# Design review: a minibinder against a bacterial integron cassette protein

The target is an integron cassette protein from bacteria, or possibly one domain of it.

Target sequence: MTLLTRGENTSIAEVTGISAIGLWLVAADREYFVPFADYPDFLQATVAQIYRVENPSPTQLYWPDLDVDIDLNALQEPERFPLVFQR

Starting binder: MPEKLRRFLAEKLAPYGAFNMRVRRFVEDGETVLELRFELLFRGKVRPVLIEADESEEFVENLRKVLFYRPIHSRKKRRRLLERVEEIAAQ

Folding the sequences together gives this model.
Amino acid sequence: MTLLTRGENTSIAEVTGISAIGLWLVAADREYFVPFADYPDFLQATVAQIYRVENPSPTQLYWPDLDVDIDLNALQEPERFPLVFQR
Amino acid sequence: MPEKLRRFLAEKLAPYGAFNMRVRRFVEDGETVLELRFELLFRGKVRPVLIEADESEEFVENLRKVLFYRPIHSRKKRRRLLERVEEIAAQ
């Protein structure tokens, strides 16, 4: 097993489970569920690709092998996500 | 330029549930303002989107934030779209 990624950010996010309908992960000591129905880019991914996740900022997850990122606020509280930006 | 931007965004964002795309450009308090409005269908709800800015960079940054709500998950695809928006908005 090789986890040596020299010079990379330390990831605090970890995928903890994969099911037919989505994946489970932990980020910043909180558990999240990512439904494939809302995030279909994972449906063609390999298990290895799904497990390789980074947490480049407190609210962002990134899967480098898939070039997918997810905003944790959009995932957890989508109805409160800001969509109005007035000058 | 508002019609070119409207057409581009309408085409590129329609697969993600965007519709009723409207773009206009106007003067307010001596500043030229670019305004984008559309409706966004996601997770069974329709939500209005509004982005106003007097700089193309600010306009693009605010659009980038909206694109995390109904994600264009590919970072590369999202970047290319936003680069094109900035090019159009600067015209």

Every structure and binding outcome here comes from prediction, not measurement.

## 1. Positions 41, 69 and 73

With L to P at position 41, Y to L at position 69 and H to R at position 73, predicted affinity is greatly diminished versus the parent sequence, here the starting binder. Originally, binder Y69 lies against target P78, F81 and L83, and binder H73 pairs its backbone with target D69. The variant cannot be placed reliably. Proline may disrupt the binder's second strand, but the mutations cannot be judged separately.

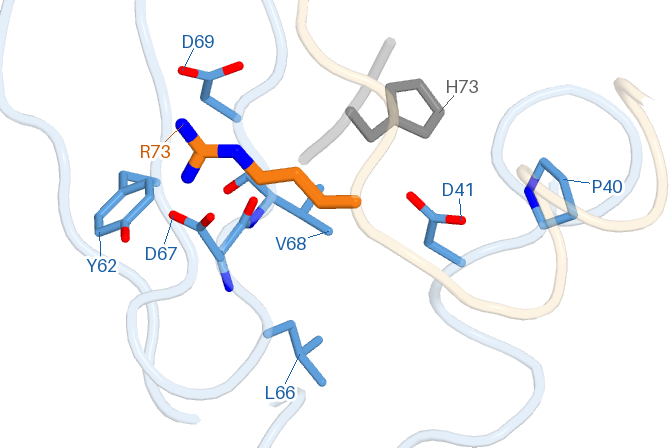
H to R at position 73, overlaid on the parent pose near target D41 and D69, with the old side chain gray, the new one orange and target residues blue. Dashes in these pictures mark polar contacts in a single prediction; the description keeps to bonds found in a majority of the models.

## 2. Positions 51, 71 and 75

This variant carries I to Y at position 51, P to F at position 71 and R to F at position 75; predicted affinity decreases relative to the parent sequence. Beforehand, binder I51 grazes target F85, binder P71 meets target Y39, and binder R75 forms a salt bridge with target D69. Phenylalanine cannot supply that charge, though with combined mutations and no dependable pose the cause stays open.

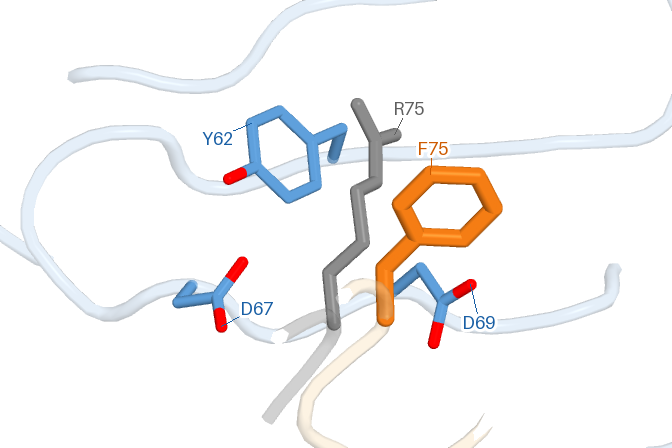
R to F at position 75, beside target Y62, D67 and D69.

## 3. Position 47

The modelled affinity conferred by R to I at position 47 trails that of the parent sequence. From the third strand, binder R47 hydrogen-bonds to the backbone of target P78, E79 and F81. Isoleucine's short side chain has no donors for that loop, which may explain why no convincing complex emerges.

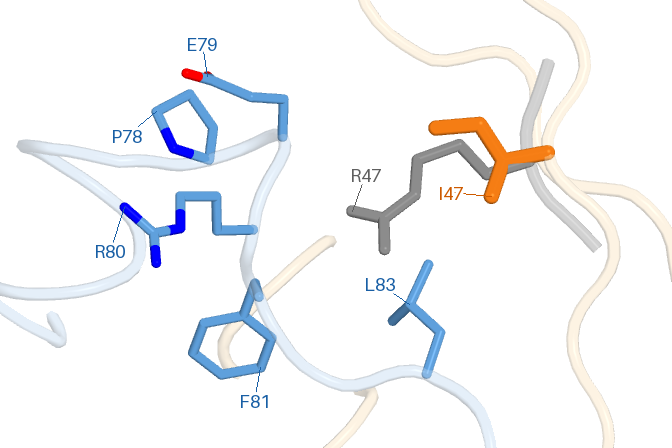
R to I at position 47, overlaid on the parent pose near target P78, E79 and F81.

## 4. Positions 43, 68 and 73

With R to G at position 43, F to R at position 68 and H to R at position 73, expected affinity is diminished versus the parent sequence. The mutations remove binder R43, which pairs with target D38, and the ring of binder F68, which covers target Q60, D69, D71 and F81. Either loss could matter, but the new pose is uncertain and neither is tested alone.

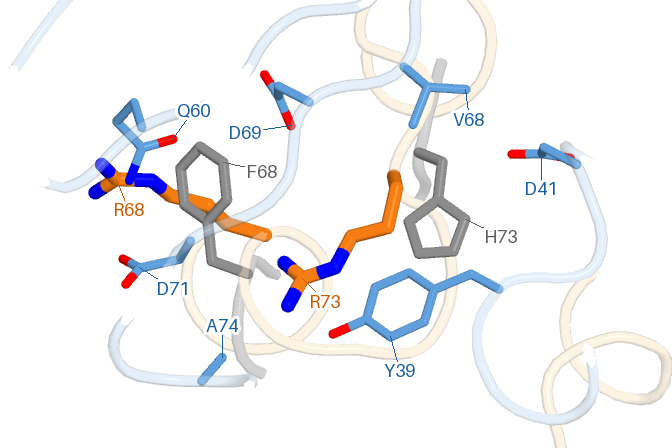
H to R at position 73 and F to R at position 68, near target Y39, D69 and D71.

## 5. Position 54

The binder takes D to Y at position 54; predicted affinity roughly matches that of the parent sequence. This loop residue exchanges a salt bridge with target R87 for packing against the same arginine, apparently an even trade. The mutation is not kept.

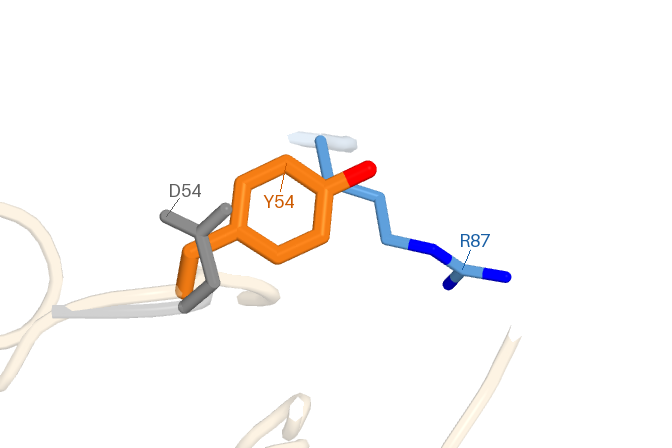
D to Y at position 54 beside target R87, with the old binder overlaid on the new pose.

## 6. Position 70

The predicted affinity conferred by R to Y at position 70 exceeds that of the parent sequence. Binder R70, in a loop, only brushes target D38. Tyrosine rests against target P78 and L83 and hydrogen-bonds to the P78 backbone, so a ring with a polar tip seems to suit this nonpolar patch edged by exposed backbone. Elsewhere, binder Y16 gains contact with target D41, while binder R47 loses its hydrogen bond to target E79. The mutation is carried forward.

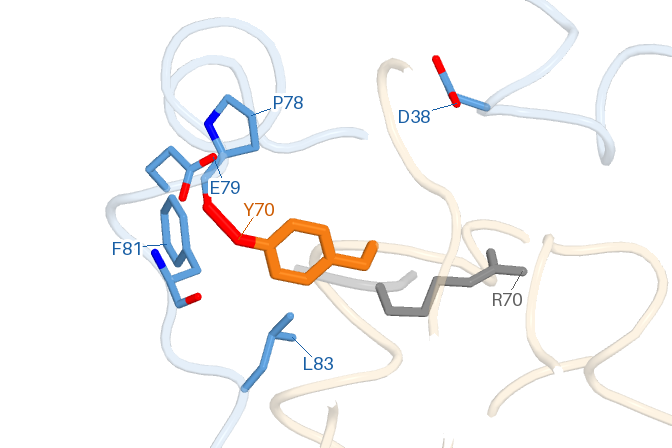
R to Y at position 70, among target D38, P78, F81 and L83.

## 7. Position 62

After N to V at position 62, computed affinity is sharply diminished versus the new parent sequence. Binder N62, in the second helix, touches target F85, and the variant finds no reliable pose. Valine's branching near the backbone may suit the helix or the local packing poorly.

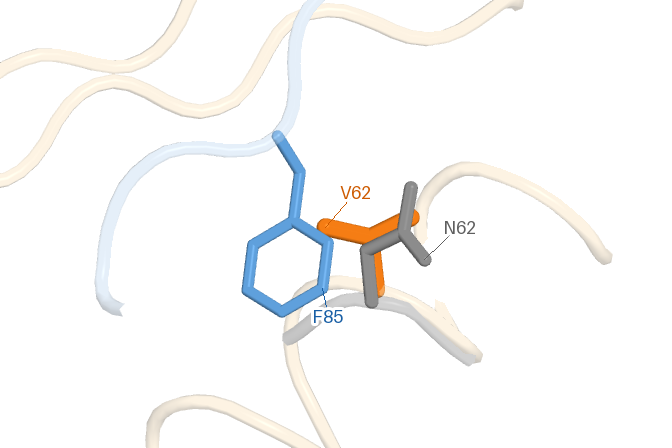
N to V at position 62, overlaid on the parent pose beside target F85.

## 8. Position 51

This step brings I to E at position 51; predicted affinity decreases steeply relative to the parent sequence. Both side chains merely graze target F85, so the contacts do not explain the drop. A charge here may disturb the binder's third strand, where L50 and E52 pair with the target backbone.

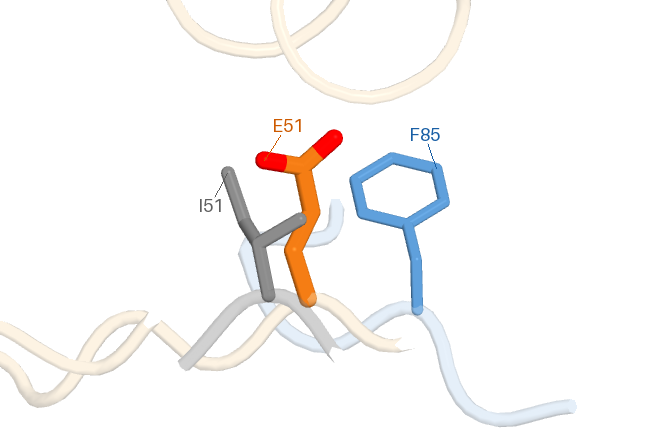
I to E at position 51, near target F85.

## 9. Positions 22, 71 and 73

The expected affinity conferred by R to S at position 22, P to M at position 71 and H to P at position 73 about equals that of the parent sequence. Binder positions 22 and 71 make no lasting target contact before or after. Binder P73 keeps the packing with target Y39 and the backbone bond to target D69, presumably through its carbonyl, since proline lacks an amide hydrogen. Binder Y16 loses its contacts as others form elsewhere. None of these mutations is kept.

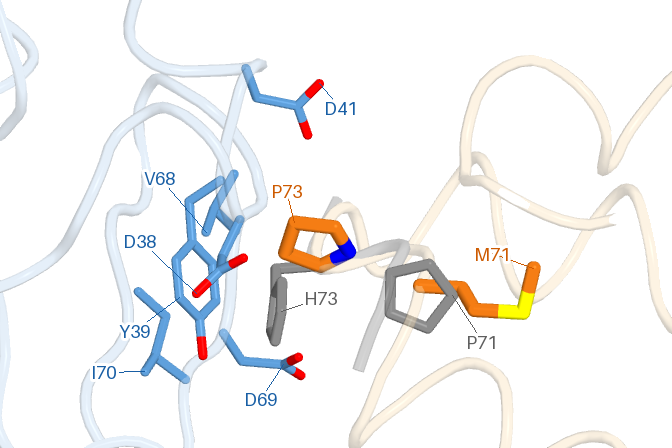
H to P at position 73 and P to M at position 71, near target Y39, D69 and I70.

## 10. Position 69

With Y to Q at position 69, modelled affinity is greatly diminished versus the parent sequence. Binder Y69, in the second helix, now spans target D71, A74 and F81. Glutamine still reaches A74 and F81 but loses D71, and probably fills the site less well than a broad ring.

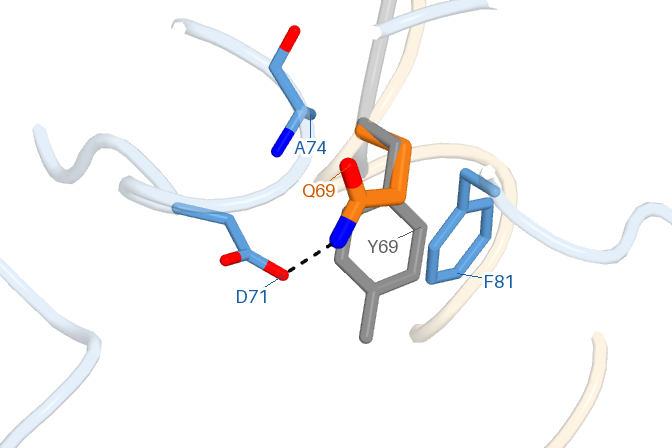
Y to Q at position 69, facing target D71, A74 and F81.

## 11. Position 51

The variant has I to H at position 51; predicted affinity falls far below that of the parent sequence. No trustworthy complex results, although binder I51 hardly meets target F85. Together with step 8, this suggests that isoleucine supports the binder's own fold in a way polar residues cannot.

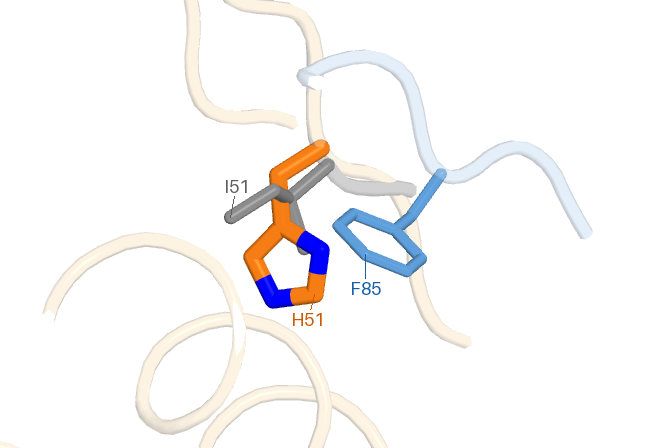
I to H at position 51, near target F85.

## 12. Position 65

The predicted affinity conferred by K to M at position 65 far exceeds that of the parent sequence. Both residues lean on target F85 from the second helix. Methionine offers similar reach without a charge, which likely makes it a better partner for the phenyl ring. Binder R43 also trades its salt bridge with target D38 for a hydrogen bond to target Y39 and contact with target P78. The mutation joins the parent sequence.

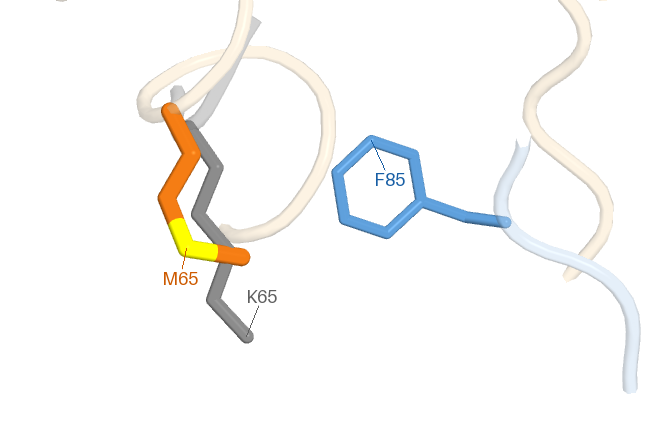
K to M at position 65, beside target F85.

## 13. Position 75

After R to E at position 75, expected affinity is severely diminished versus the parent sequence. Binder R75, in the third helix, hydrogen-bonds to target Y62 and holds target D67 through backbone pairing and a salt bridge. Glutamate keeps only a glancing contact with D67, plausibly because this acidic target strand repels it.

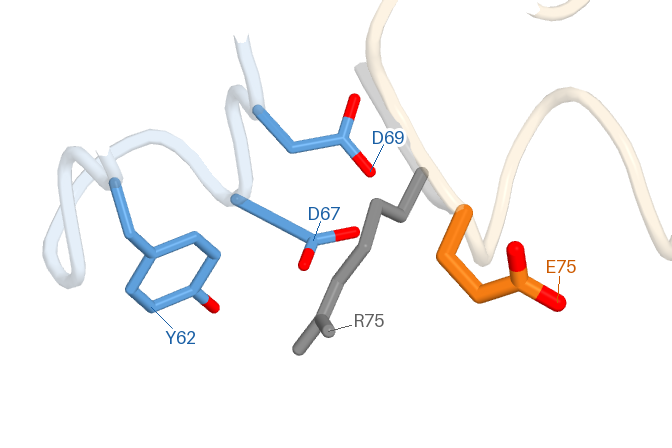
R to E at position 75, facing target Y62, D67 and D69.

## 14. Position 65

The binder takes M to Y at position 65; computed affinity stays about level with that of the parent sequence. Tyrosine keeps the contact with target F85 and extends to target F81 and P82, without evident benefit. Covering F85 with an uncharged side chain may be enough. Methionine stays.

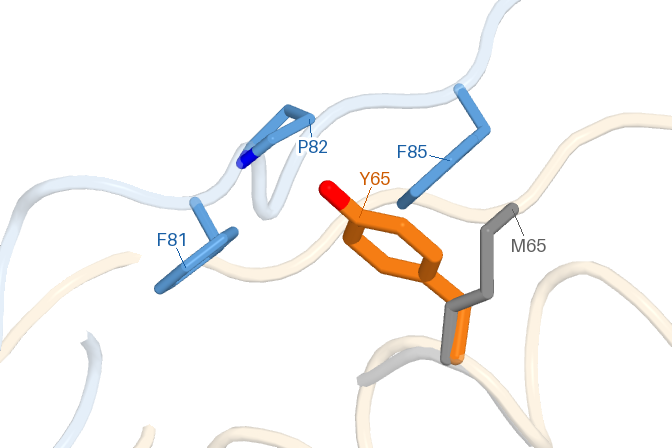
M to Y at position 65, near target F81, P82 and F85.

## 15. Position 69

The modelled affinity conferred by Y to L at position 69 trails that of the parent sequence by a wide margin. Leucine touches target F81 but gives up target D71 and A74. Since glutamine also fares badly, the site seems to need tyrosine's size and shape, beyond polarity or hydrophobicity alone.

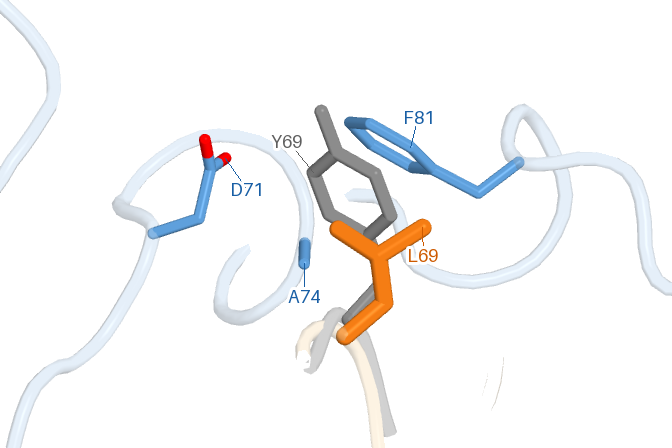
Y to L at position 69, facing target D71, A74 and F81.

## 16. Positions 55, 62 and 76

With E to D at position 55, N to H at position 62 and K to Y at position 76, predicted affinity improves over the parent sequence. Before and after, binder position 55 has no stable target contact, position 62 touches target F85, and position 76 bonds to target D67 through its backbone. Histidine's ring may suit F85, but these unchanged partners do not reveal which mutation helps. All three are carried forward.

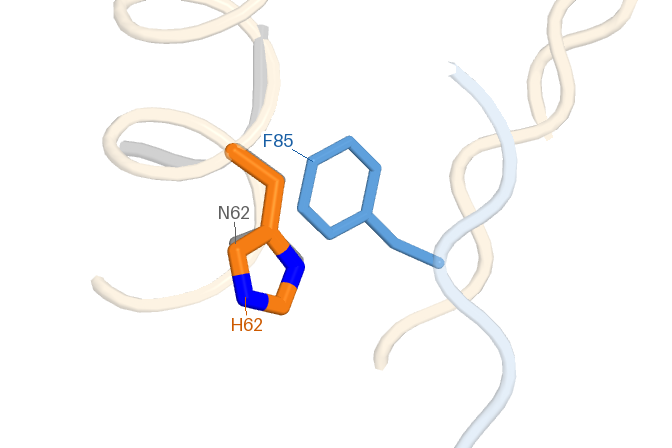
N to H at position 62, beside target F85.

## 17. Position 75

This variant carries R to W at position 75; predicted affinity decreases sharply relative to the parent sequence. Tryptophan preserves backbone pairing with target D67 but loses the salt bridge and the packing across target Y62, D67 and D69. As in step 13, arginine's positive charge and flexible reach appear to matter.

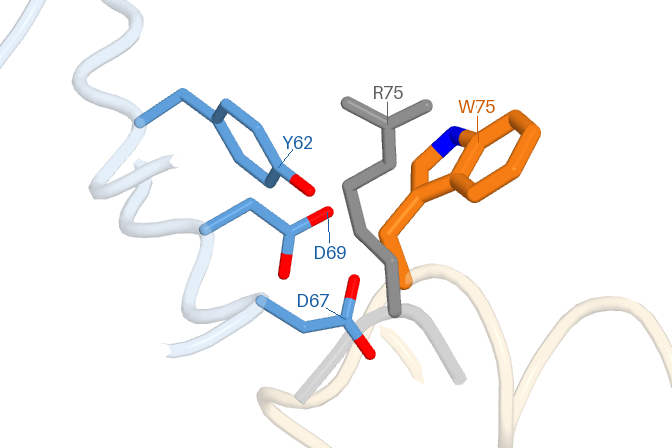
R to W at position 75, near target Y62, D67 and D69.

## The resulting design

The best design comes from step 16 and is predicted to bind far better than the starting binder. It combines that step's mutations with R to Y at position 70 and K to M at position 65.

Final binder: MPEKLRRFLAEKLAPYGAFNMRVRRFVEDGETVLELRFELLFRGKVRPVLIEADDSEEFVEHLRMVLFYYPIHSRYKRRRLLERVEEIAAQ

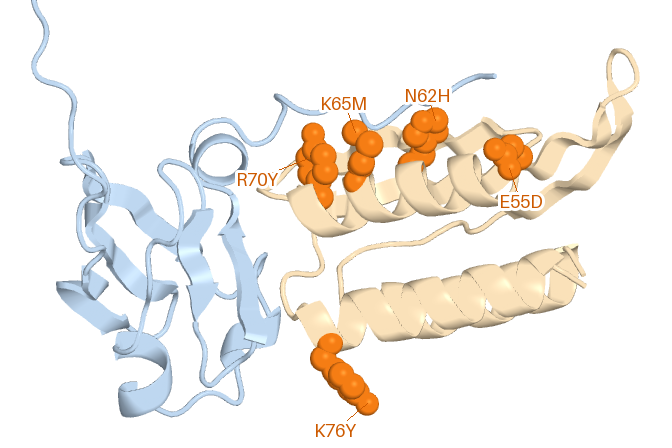
The final complex, with the target pale blue, the binder pale orange and side chains that differ from the start as orange spheres.

## What this target wants

The predictions favor covering the target's loop from P78 to F85 with aromatic and nonpolar side chains: tyrosine at binder positions 69 and 70, and methionine or tyrosine at 65. They also favor keeping binder R47 beside this loop. Histidine or asparagine is acceptable at binder position 62, whereas valine is disfavored. Binder L50 and E52 supply backbone pairing, and the isoleucine between them is best kept despite its slight contact.

Opposite the target's acidic D67 and D69, the predictions favor arginine at binder position 75. Binder position 54 looks more forgiving. The changes to avoid are reversing or removing the charge at 75, shrinking the side chain at 69, and placing a polar residue at 51.